# Editing a minibinder against desulfoferrodoxin

The target is desulfoferrodoxin.

Target sequence: MAEKLGIYKCGKCGNIVQVLHGEKPPVMCCGQAMDRLVENTVDAALEKHVPVIEKLDGGYLVKVGSVAHPMGNDHWIEWIELASEDNTFVQRQMLTPSSAPEAEFKTDAAKVVARAYCNLHGLWKS

Starting binder sequence: VSADDEEYAKAYGNLEGKSPRAQRLIRQIARVERQEVRTNRRIRANAGDPRLLRRLHRRARRLARRDGRLFRALFRELGR

Structure prediction before any mutation:
Amino acid sequence: MAEKLGIYKCGKCGNIVQVLHGEKPPVMCCGQAMDRLVENTVDAALEKHVPVIEKLDGGYLVKVGSVAHPMGNDHWIEWIELASEDNTFVQRQMLTPSSAPEAEFKTDAAKVVARAYCNLHGLWKS
Amino acid sequence: VSADDEEYAKAYGNLEGKSPRAQRLIRQIARVERQEVRTNRRIRANAGDPRLLRRLHRRARRLARRDGRLFRALFRELGR
Repeated sequence: MAEKLGIYKCGKCGNIVQVLHGEKPPVMCCGQAMDRLVENTVDAALEKHVPVIEKLDGGYLVKVGSVAHPMGNDHWIEWIELASEDNTFVQRQMLTPSSAPEAEFKTDAAKVVARAYCNLHGLWKS
Repeated sequence: VSADDEEYAKAYGNLEGKSPRAQRLIRQIARVERQEVRTNRRIRANAGDPRLLRRLHRRARRLARRDGRLFRALFRELGR
């Protein structure tokens, strides 16, 4: 089953997709079902991966994590996402190794969840 | 510890002023993370070999667990 706003990765080629509209069939890539990335399941340091949301006037600042994640050419946070809990609003900031591991989002949404993807250690949520 | 491992370790900040054990842990983390990078590259390069991919994915999980244990030890050493 393809879950709306779920993030899926191919275990063969490494393609990553996010589902905008989901139906019962699985998301397929390279002749097999893609793996749904389950947040906070990789046994790695929580302190540098779990996003921290700071409320701002008119939005939020998301940092990854409470200890800044390294942003090297081979190990970095590829993107940060902020979504409302009702799934009506999603913003995403793509990052590069030269970026700080943080992103600012403008929104009036009162209840939000942040996600971040580490190229070595997978998907994490606040 | 190779010169590449020393360069990678700089992403975790200045080693000077940290205890010898903290410095050793940082270098070990860097070494493990370079192994994780190489394993991920091998996964991409071998998309057509299911048996090898299963072994590479198992290795990536073991390396991630080792990385986490080392970082938790480092966190304790730094008093965090």

All structures and binding changes described here are computed predictions, not laboratory measurements.

## Trial 1: Phe71→Met

Phe71, on the binder's third helix, rests against the target's Ala45 and Glu47. With methionine in its place, the design ranks lower than the start, and the edit is dropped. The variant has no reliably predicted position on the target, so there are no new contacts to inspect. Possibly this interface depends on the broad, rigid ring, which a flexible chain replaces poorly.

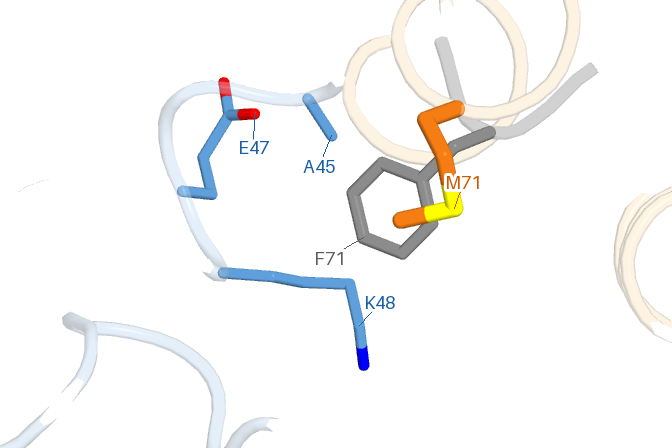
Phe71→Met, with the old side chain in gray, the new one in orange, and target residues Ala45, Glu47 and Lys48 in blue. In every panel, a dashed line is a polar contact in that particular model; only those that persist from model to model count as bonds in the text.

## Trial 2: Tyr12→Trp

On the binder's first helix, Tyr12 makes a hydrogen bond to the target's Lys48. Changing it to tryptophan is predicted to be harmful, and the starting design stands. Again the placement of the binder is uncertain. Tryptophan is bulkier and lacks tyrosine's hydroxyl, and either difference could matter beside the lysine.

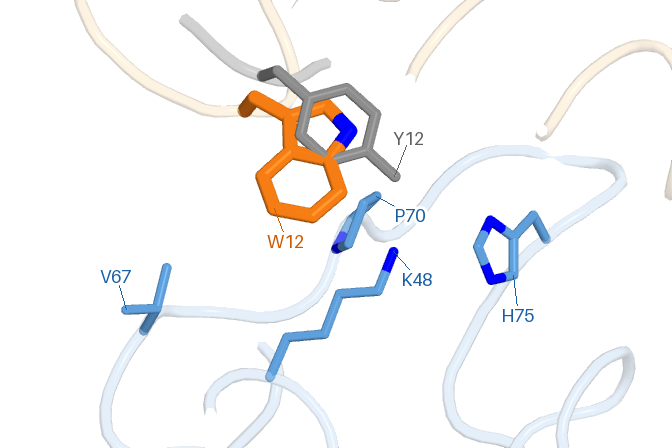
Tyr12→Trp with target residues Lys48, Val67, Pro70 and His75.

## Trial 3: Asn40→His + Phe75→Met

Asn40, on the binder's second helix, only grazes the target's Asn119 and Leu120, while Phe75, on the third, lies against the target's Glu47. With both replaced, computed binding goes up, making this the best design so far.

His40 sits against the target's Leu120 and hydrogen-bonds to its backbone, and Met75 meets the target's Val67. Binder Phe71 also trades the target's Glu47 for Val67, and binder Arg72 loses its salt bridge to the target's Asp43. Better coverage of the nonpolar leucine and valine plausibly outweighs that loss, though neither edit can be credited alone.

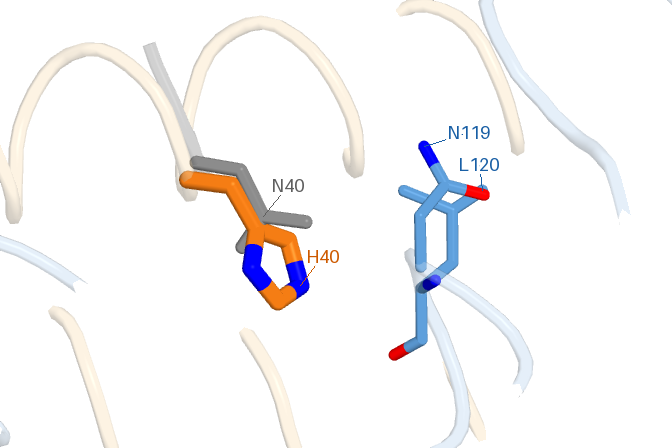
Asn40→His with target residues Asn119 and Leu120.

## Trial 4: Tyr12→Lys + Glu36→Arg

Binder Tyr12 now touches the target's Pro70 as well as bonding to Lys48. Glu36, on the second helix, lies against the target's Leu120 and His121 and hydrogen-bonds to the histidine. Making both positions basic ranks far worse than the best design so far, and neither edit is kept.

No dependable bound arrangement emerges. A lysine at position 12 may repel the target's Lys48, and an arginine may be too long for position 36, but their effects cannot be separated.

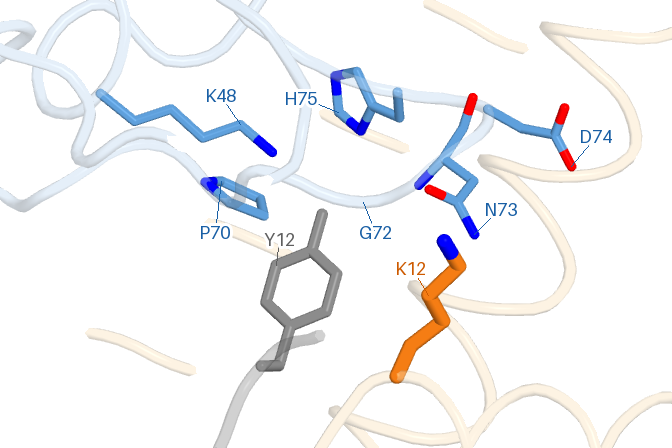
Tyr12→Lys, overlaid on the earlier design's pose, with target residues including Lys48, Pro70, Asp74 and His75.

## Trial 5: Phe71→Met

This edit returns in a binder carrying His40 and Met75, where Phe71 contacts the target's Ala45, Lys48 and Val67. Computed binding goes down, so the phenylalanine stays.

The methionine reaches Ala45 and Lys48 but misses Val67. Binder Met75 picks up the target's Glu47, while the second helix loses contacts, including the bond from His40 to the backbone of the target's Leu120. In this setting, the ring seems to help seat both helices.

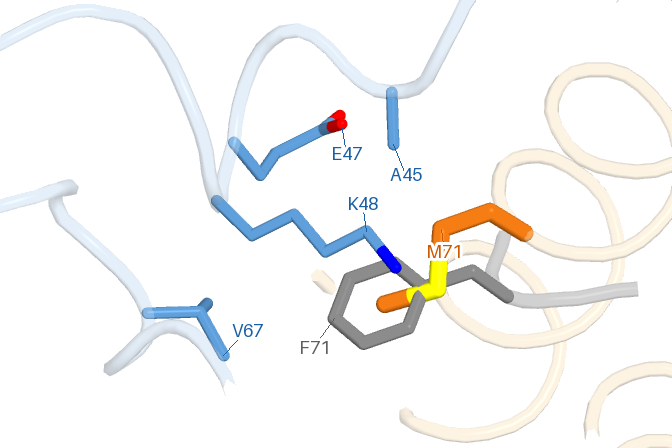
Phe71→Met with target residues Ala45, Glu47, Lys48 and Val67.

## Trial 6: Glu7→Tyr + Gly68→Ala + Phe71→Met

Glu7, on the binder's first helix, has no lasting contact with the target. On the third helix, Gly68 skims the target's Ala44 and Ala45, and Phe71 contacts its Ala45, Lys48 and Val67. Together the three edits are predicted to be beneficial, and all are carried forward.

Tyr7 lies along the target's Pro70, Met71 and Gly72, bonding to the backbone of that methionine. Binder Ala68 fits against the two target alanines, and the binder's own Met71 meets the target's Ala45, Glu47 and Lys48. Binder Tyr8 and Tyr12 gain packing, while Glu36 and Val37 lose some.

Alanine favors a helix more than glycine does, and its methyl may fill a small gap. Still, no edit is isolated here. Phe71→Met ranks lower both times it is tried alone, so it may simply be tolerated in this company.

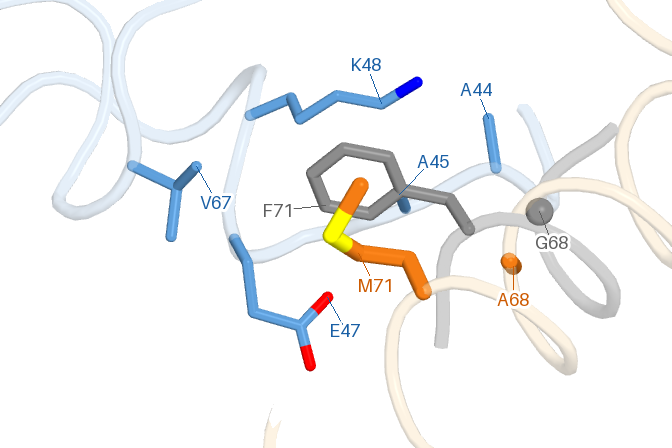
Phe71→Met and Gly68→Ala with target residues Ala44, Ala45, Glu47, Lys48 and Val67.

## Trial 7: Glu33→Asp

Glu33, on the binder's second helix, forms a salt bridge with the target's Lys48 and a hydrogen bond with its His75. Shortened by one methylene, it gives a design that ranks higher and becomes the best design so far.

Asp33 keeps the bond to His75 but gives up the salt bridge, so the contacts alone do not explain the gain. Perhaps the shorter acid holds the histidine with less strain or less loss of side-chain freedom.

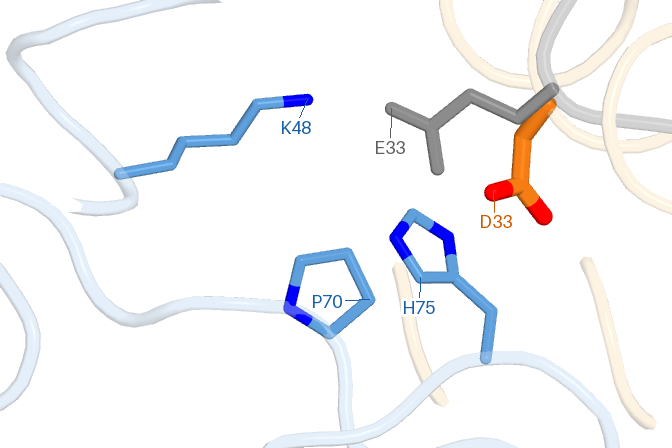
Glu33→Asp with target residues Lys48, Pro70 and His75.

## Trial 8: Ile29→Val

One turn earlier on that helix, binder Ile29 just brushes the target's Lys48. Trimming it to valine is predicted to be neutral, and isoleucine is retained. Valine makes the same glancing contact, which suggests that the missing methyl contributes little.

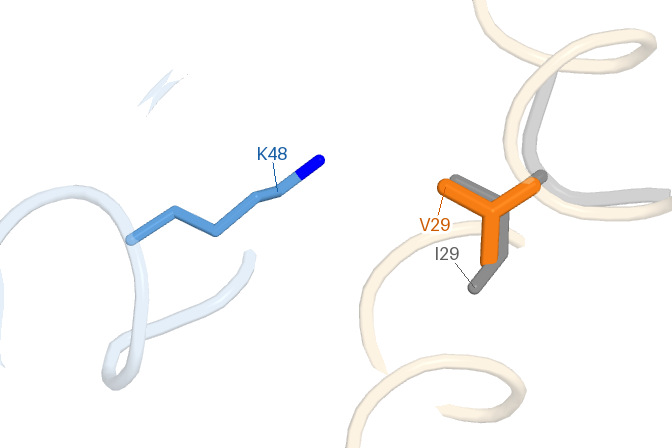
Ile29→Val with target residue Lys48.

## Trial 9: Tyr7→Leu

Binder Tyr7 covers the target loop at Pro70, Met71 and Gly72. A leucine here ranks about the same and is not adopted. It makes only faint contact with the target's Met71 and Gly72. Since the ring's packing can go at no apparent cost, it is probably not a mainstay of this design.

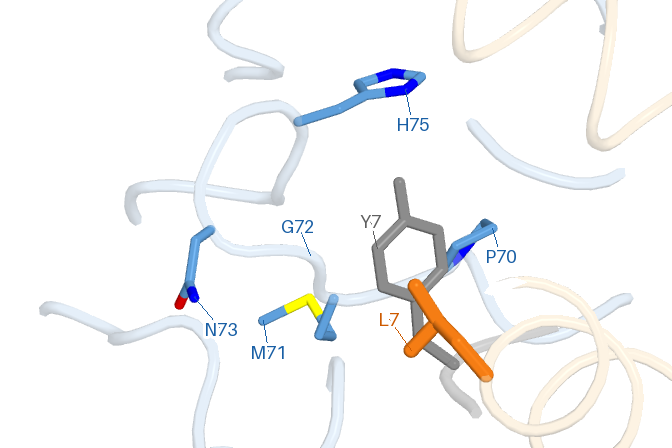
Tyr7→Leu with target residues Pro70, Met71, Gly72, Asn73 and His75.

## Trial 10: Ala64→Lys

Ala64, on the binder's third helix, sits against the target's Ala44. Lysine at this position is predicted to be deleterious, so alanine remains.

The longer chain actually touches more of the target, reaching Val42, Asp43, Ala44 and His121, but forms no salt bridge with the aspartate. Confining a flexible, charged residue without pairing its charge may cost more than the added contact returns.

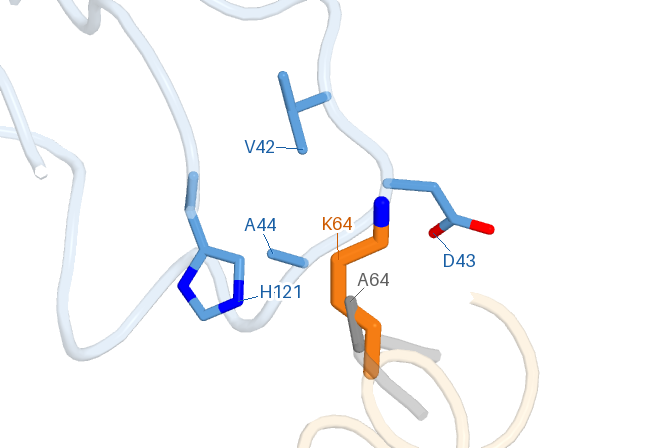
Ala64→Lys with target residues Val42, Asp43, Ala44 and His121.

## Trial 11: His40→Met + Asp67→Trp

Binder His40 leans on the target's Leu120, and Asp67, on the third helix, forms a salt bridge with the target's Lys48. When both become hydrophobic, computed binding goes down sharply, and the pair is discarded.

Met40 contacts the target's Leu120 and His121, while Trp67 lies against Lys48 without balancing its charge. The whole binder shifts, its Ala68 and Met71 leaving the target's Ala45 and its Tyr12 leaving the target's Val67. Binder Arg44 ends up near another positive charge, the target's Lys9. Swapping a salt bridge for a bulky ring is a plausible cause, but losing the histidine may matter too.

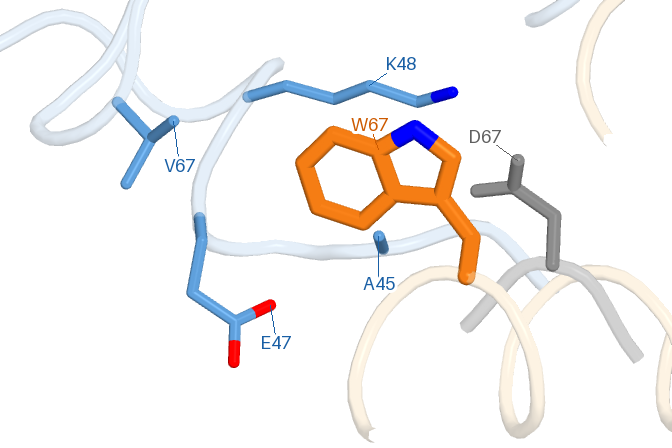
Asp67→Trp with target residues Ala45, Glu47, Lys48 and Val67.

## Trial 12: Ala68→Glu

The methyl of binder Ala68 nestles against the target's Ala44 and Ala45. The glutamate variant ranks far lower and is set aside. Glu68 still touches Ala45, but its carboxylate comes close to the target's Asp43. Charge repulsion, along with extra bulk where the chains approach closely, is the likely explanation.

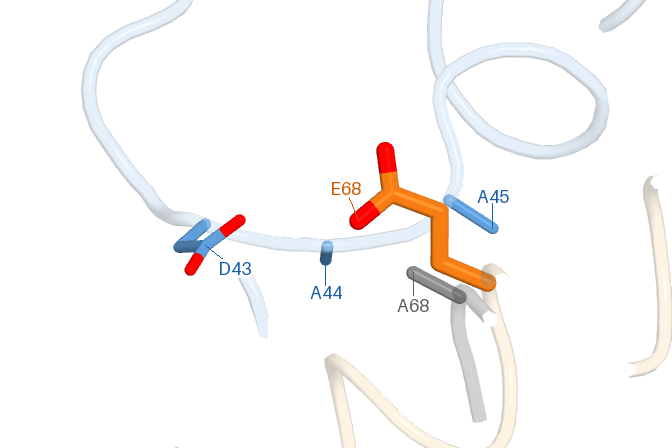
Ala68→Glu with target residues Asp43, Ala44 and Ala45.

## Trial 13: Lys10→Ile

Lys10, on the binder's first helix, makes only marginal contact with the target's Ser98. Isoleucine is predicted to be harmless but brings no gain, leaving the best design so far unchanged. The new side chain finds no consistent partner, as expected for a position at the fringe of the interface.

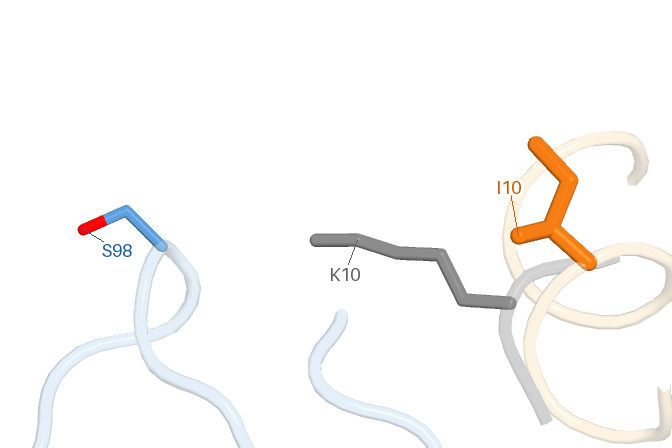
Lys10→Ile with target residue Ser98.

## Trial 14: Val37→Phe

Val37, on the binder's second helix, abuts the target's Asp74. Enlarging it to phenylalanine is predicted to be very harmful, and valine is kept.

The ring still touches Asp74, but the salt bridge between that aspartate and binder Arg41 disappears. Arg41 is one helical turn from position 37, so the ring probably crowds the charged pair apart.

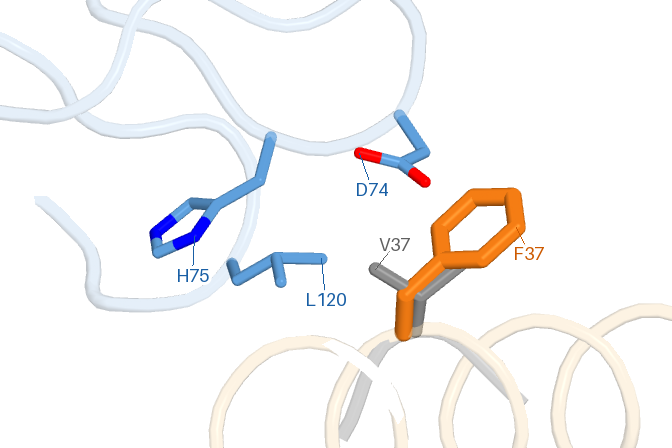
Val37→Phe with target residues Asp74, His75 and Leu120.

## Trial 15: Glu36→Ala

Binder Glu36 hydrogen-bonds to the target's His121. Cutting it back to alanine leaves computed binding about level, and the edit is not taken up.

Ala36 loses the bond and scarcely reaches the target's Leu120, while binder Tyr8 slips off the target's Pro70. The hydrogen bond seems to be worth little overall, perhaps because it only just repays the cost of stripping water from the carboxylate.

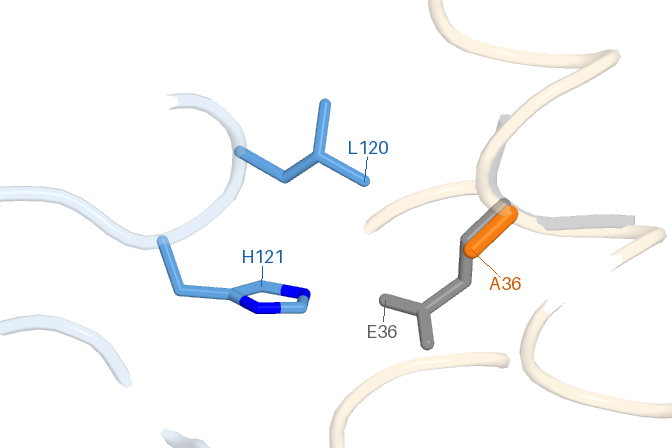
Glu36→Ala with target residues Leu120 and His121.

## Trial 16: Glu36→Thr

The same binder glutamate, still bonded to the target's His121, now becomes threonine. This design ranks better and takes over as the best design so far.

Thr36 has only light contact with the target's Leu120 and His121. The clearer change is on the first helix, where Tyr7 moves from the target's Gly72 to its Ala68 and His69, bonding to that alanine's backbone, and Tyr8 leaves the target's Pro70. Because alanine at position 36 is neutral, removing the charge is unlikely to be the whole story. Threonine's small, branched shape may adjust how the helices settle, though its own contacts do not show why.

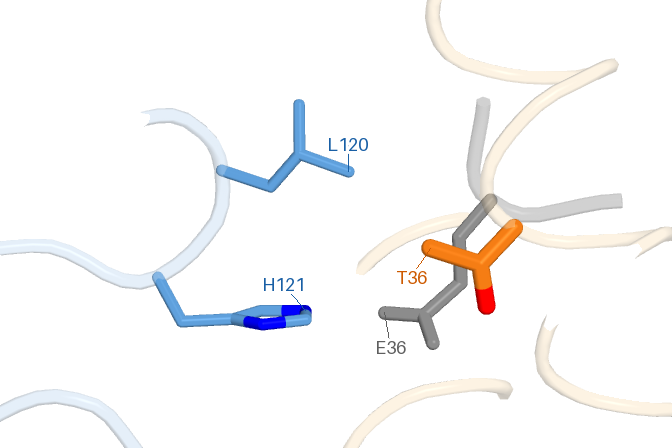
Glu36→Thr with target residues Leu120 and His121.

## Trial 17: His40→Leu

Binder His40 rests on the target's Leu120. Substituting leucine is predicted to be strongly deleterious, so histidine stays.

The variant cannot be placed on the target with any certainty. A leucine might seem a natural partner for another leucine, yet both variants with a nonpolar replacement for His40 fare badly, and here the edit stands alone. The flat shape or polar nitrogens of the imidazole probably supply something that hydrophobicity cannot.

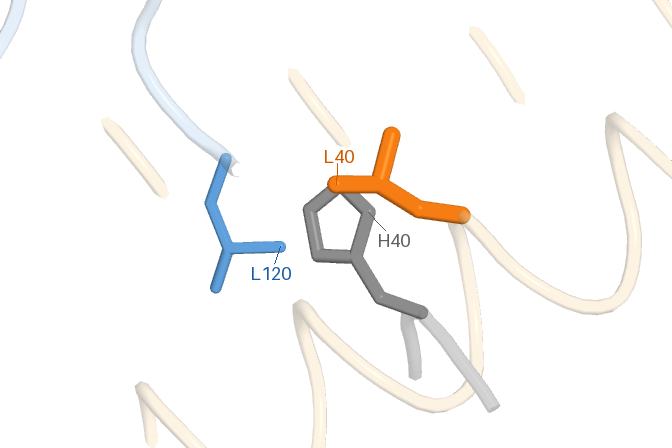
His40→Leu with target residue Leu120.

## Trial 18: Ile29→Leu

Binder Ile29, at the edge of contact with the target's Lys48, is exchanged for its isomer. The result ranks lower, and isoleucine is retained.

Leu29 has no persistent target contact. Meanwhile, binder Tyr7 leaves the target's Ala68 and His69 and returns to its Met71 and Gly72. Valine, tolerated earlier, shares isoleucine's branch next to the backbone, so that shape may help position the neighboring helix, although the two edits are tested in different backgrounds.

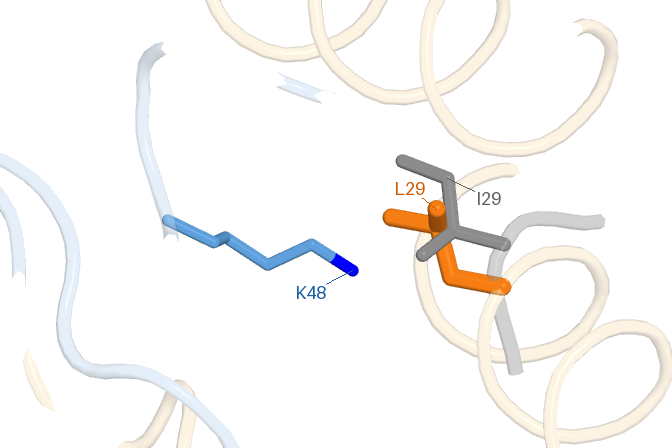
Ile29→Leu with target residue Lys48.

## The final design

The best design overall comes from trial 16. It carries Glu7→Tyr + Glu33→Asp + Glu36→Thr + Asn40→His + Gly68→Ala + Phe71→Met + Phe75→Met. It ranks far higher than the start, and its interface is predicted with confidence.

Final binder sequence: VSADDEYYAKAYGNLEGKSPRAQRLIRQIARVDRQTVRTHRRIRANAGDPRLLRRLHRRARRLARRDARLMRALMRELGR

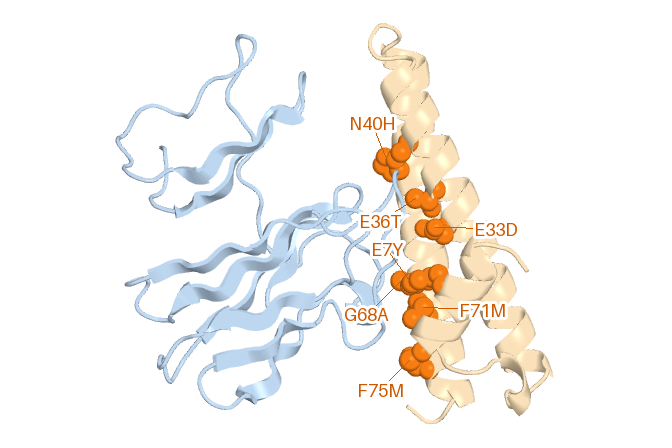
The whole final complex, with the target in pale blue, the binder in pale orange, and side chains that differ from the start as orange spheres.

## What this target wants from a binder

On the binder's second helix, the predictions favor a short acid at position 33 to bond with the target's His75, and histidine at 40 against its Leu120. A compact valine at 37 appears to leave room for binder Arg41, which joins Arg44 in salt bridges to the target's Asp74. At position 36, threonine is preferred over glutamate or alanine despite making little contact.

On the third helix, they favor alanines at 64 and 68, facing the target's Ala44 and Ala45, and retain an acid at 67 to pair with its Lys48. Methionines at 71 and 75 cover the target's Glu47 and Val67, though both enter only alongside other edits, and methionine at 71 ranks below phenylalanine as a single change.

On the first helix, the predictions favor keeping Tyr12, which ends up against the target's Val67. Tyr7 follows the target loop from Ala68 to Pro70, although leucine serves about as well in an earlier design.

The changes to avoid, by these predictions, are a bulky ring at binder position 37, long charged side chains at 64 or 68, leucine at 29 or 40, and tryptophan at 12. Basic residues at 12 and 36 together are also disfavored, as is methionine at 40 with tryptophan at 67. Overall, the predictions favor a close fit that preserves the charge pairs at the target's Lys48 and Asp74 over larger side chains that merely touch more of its surface.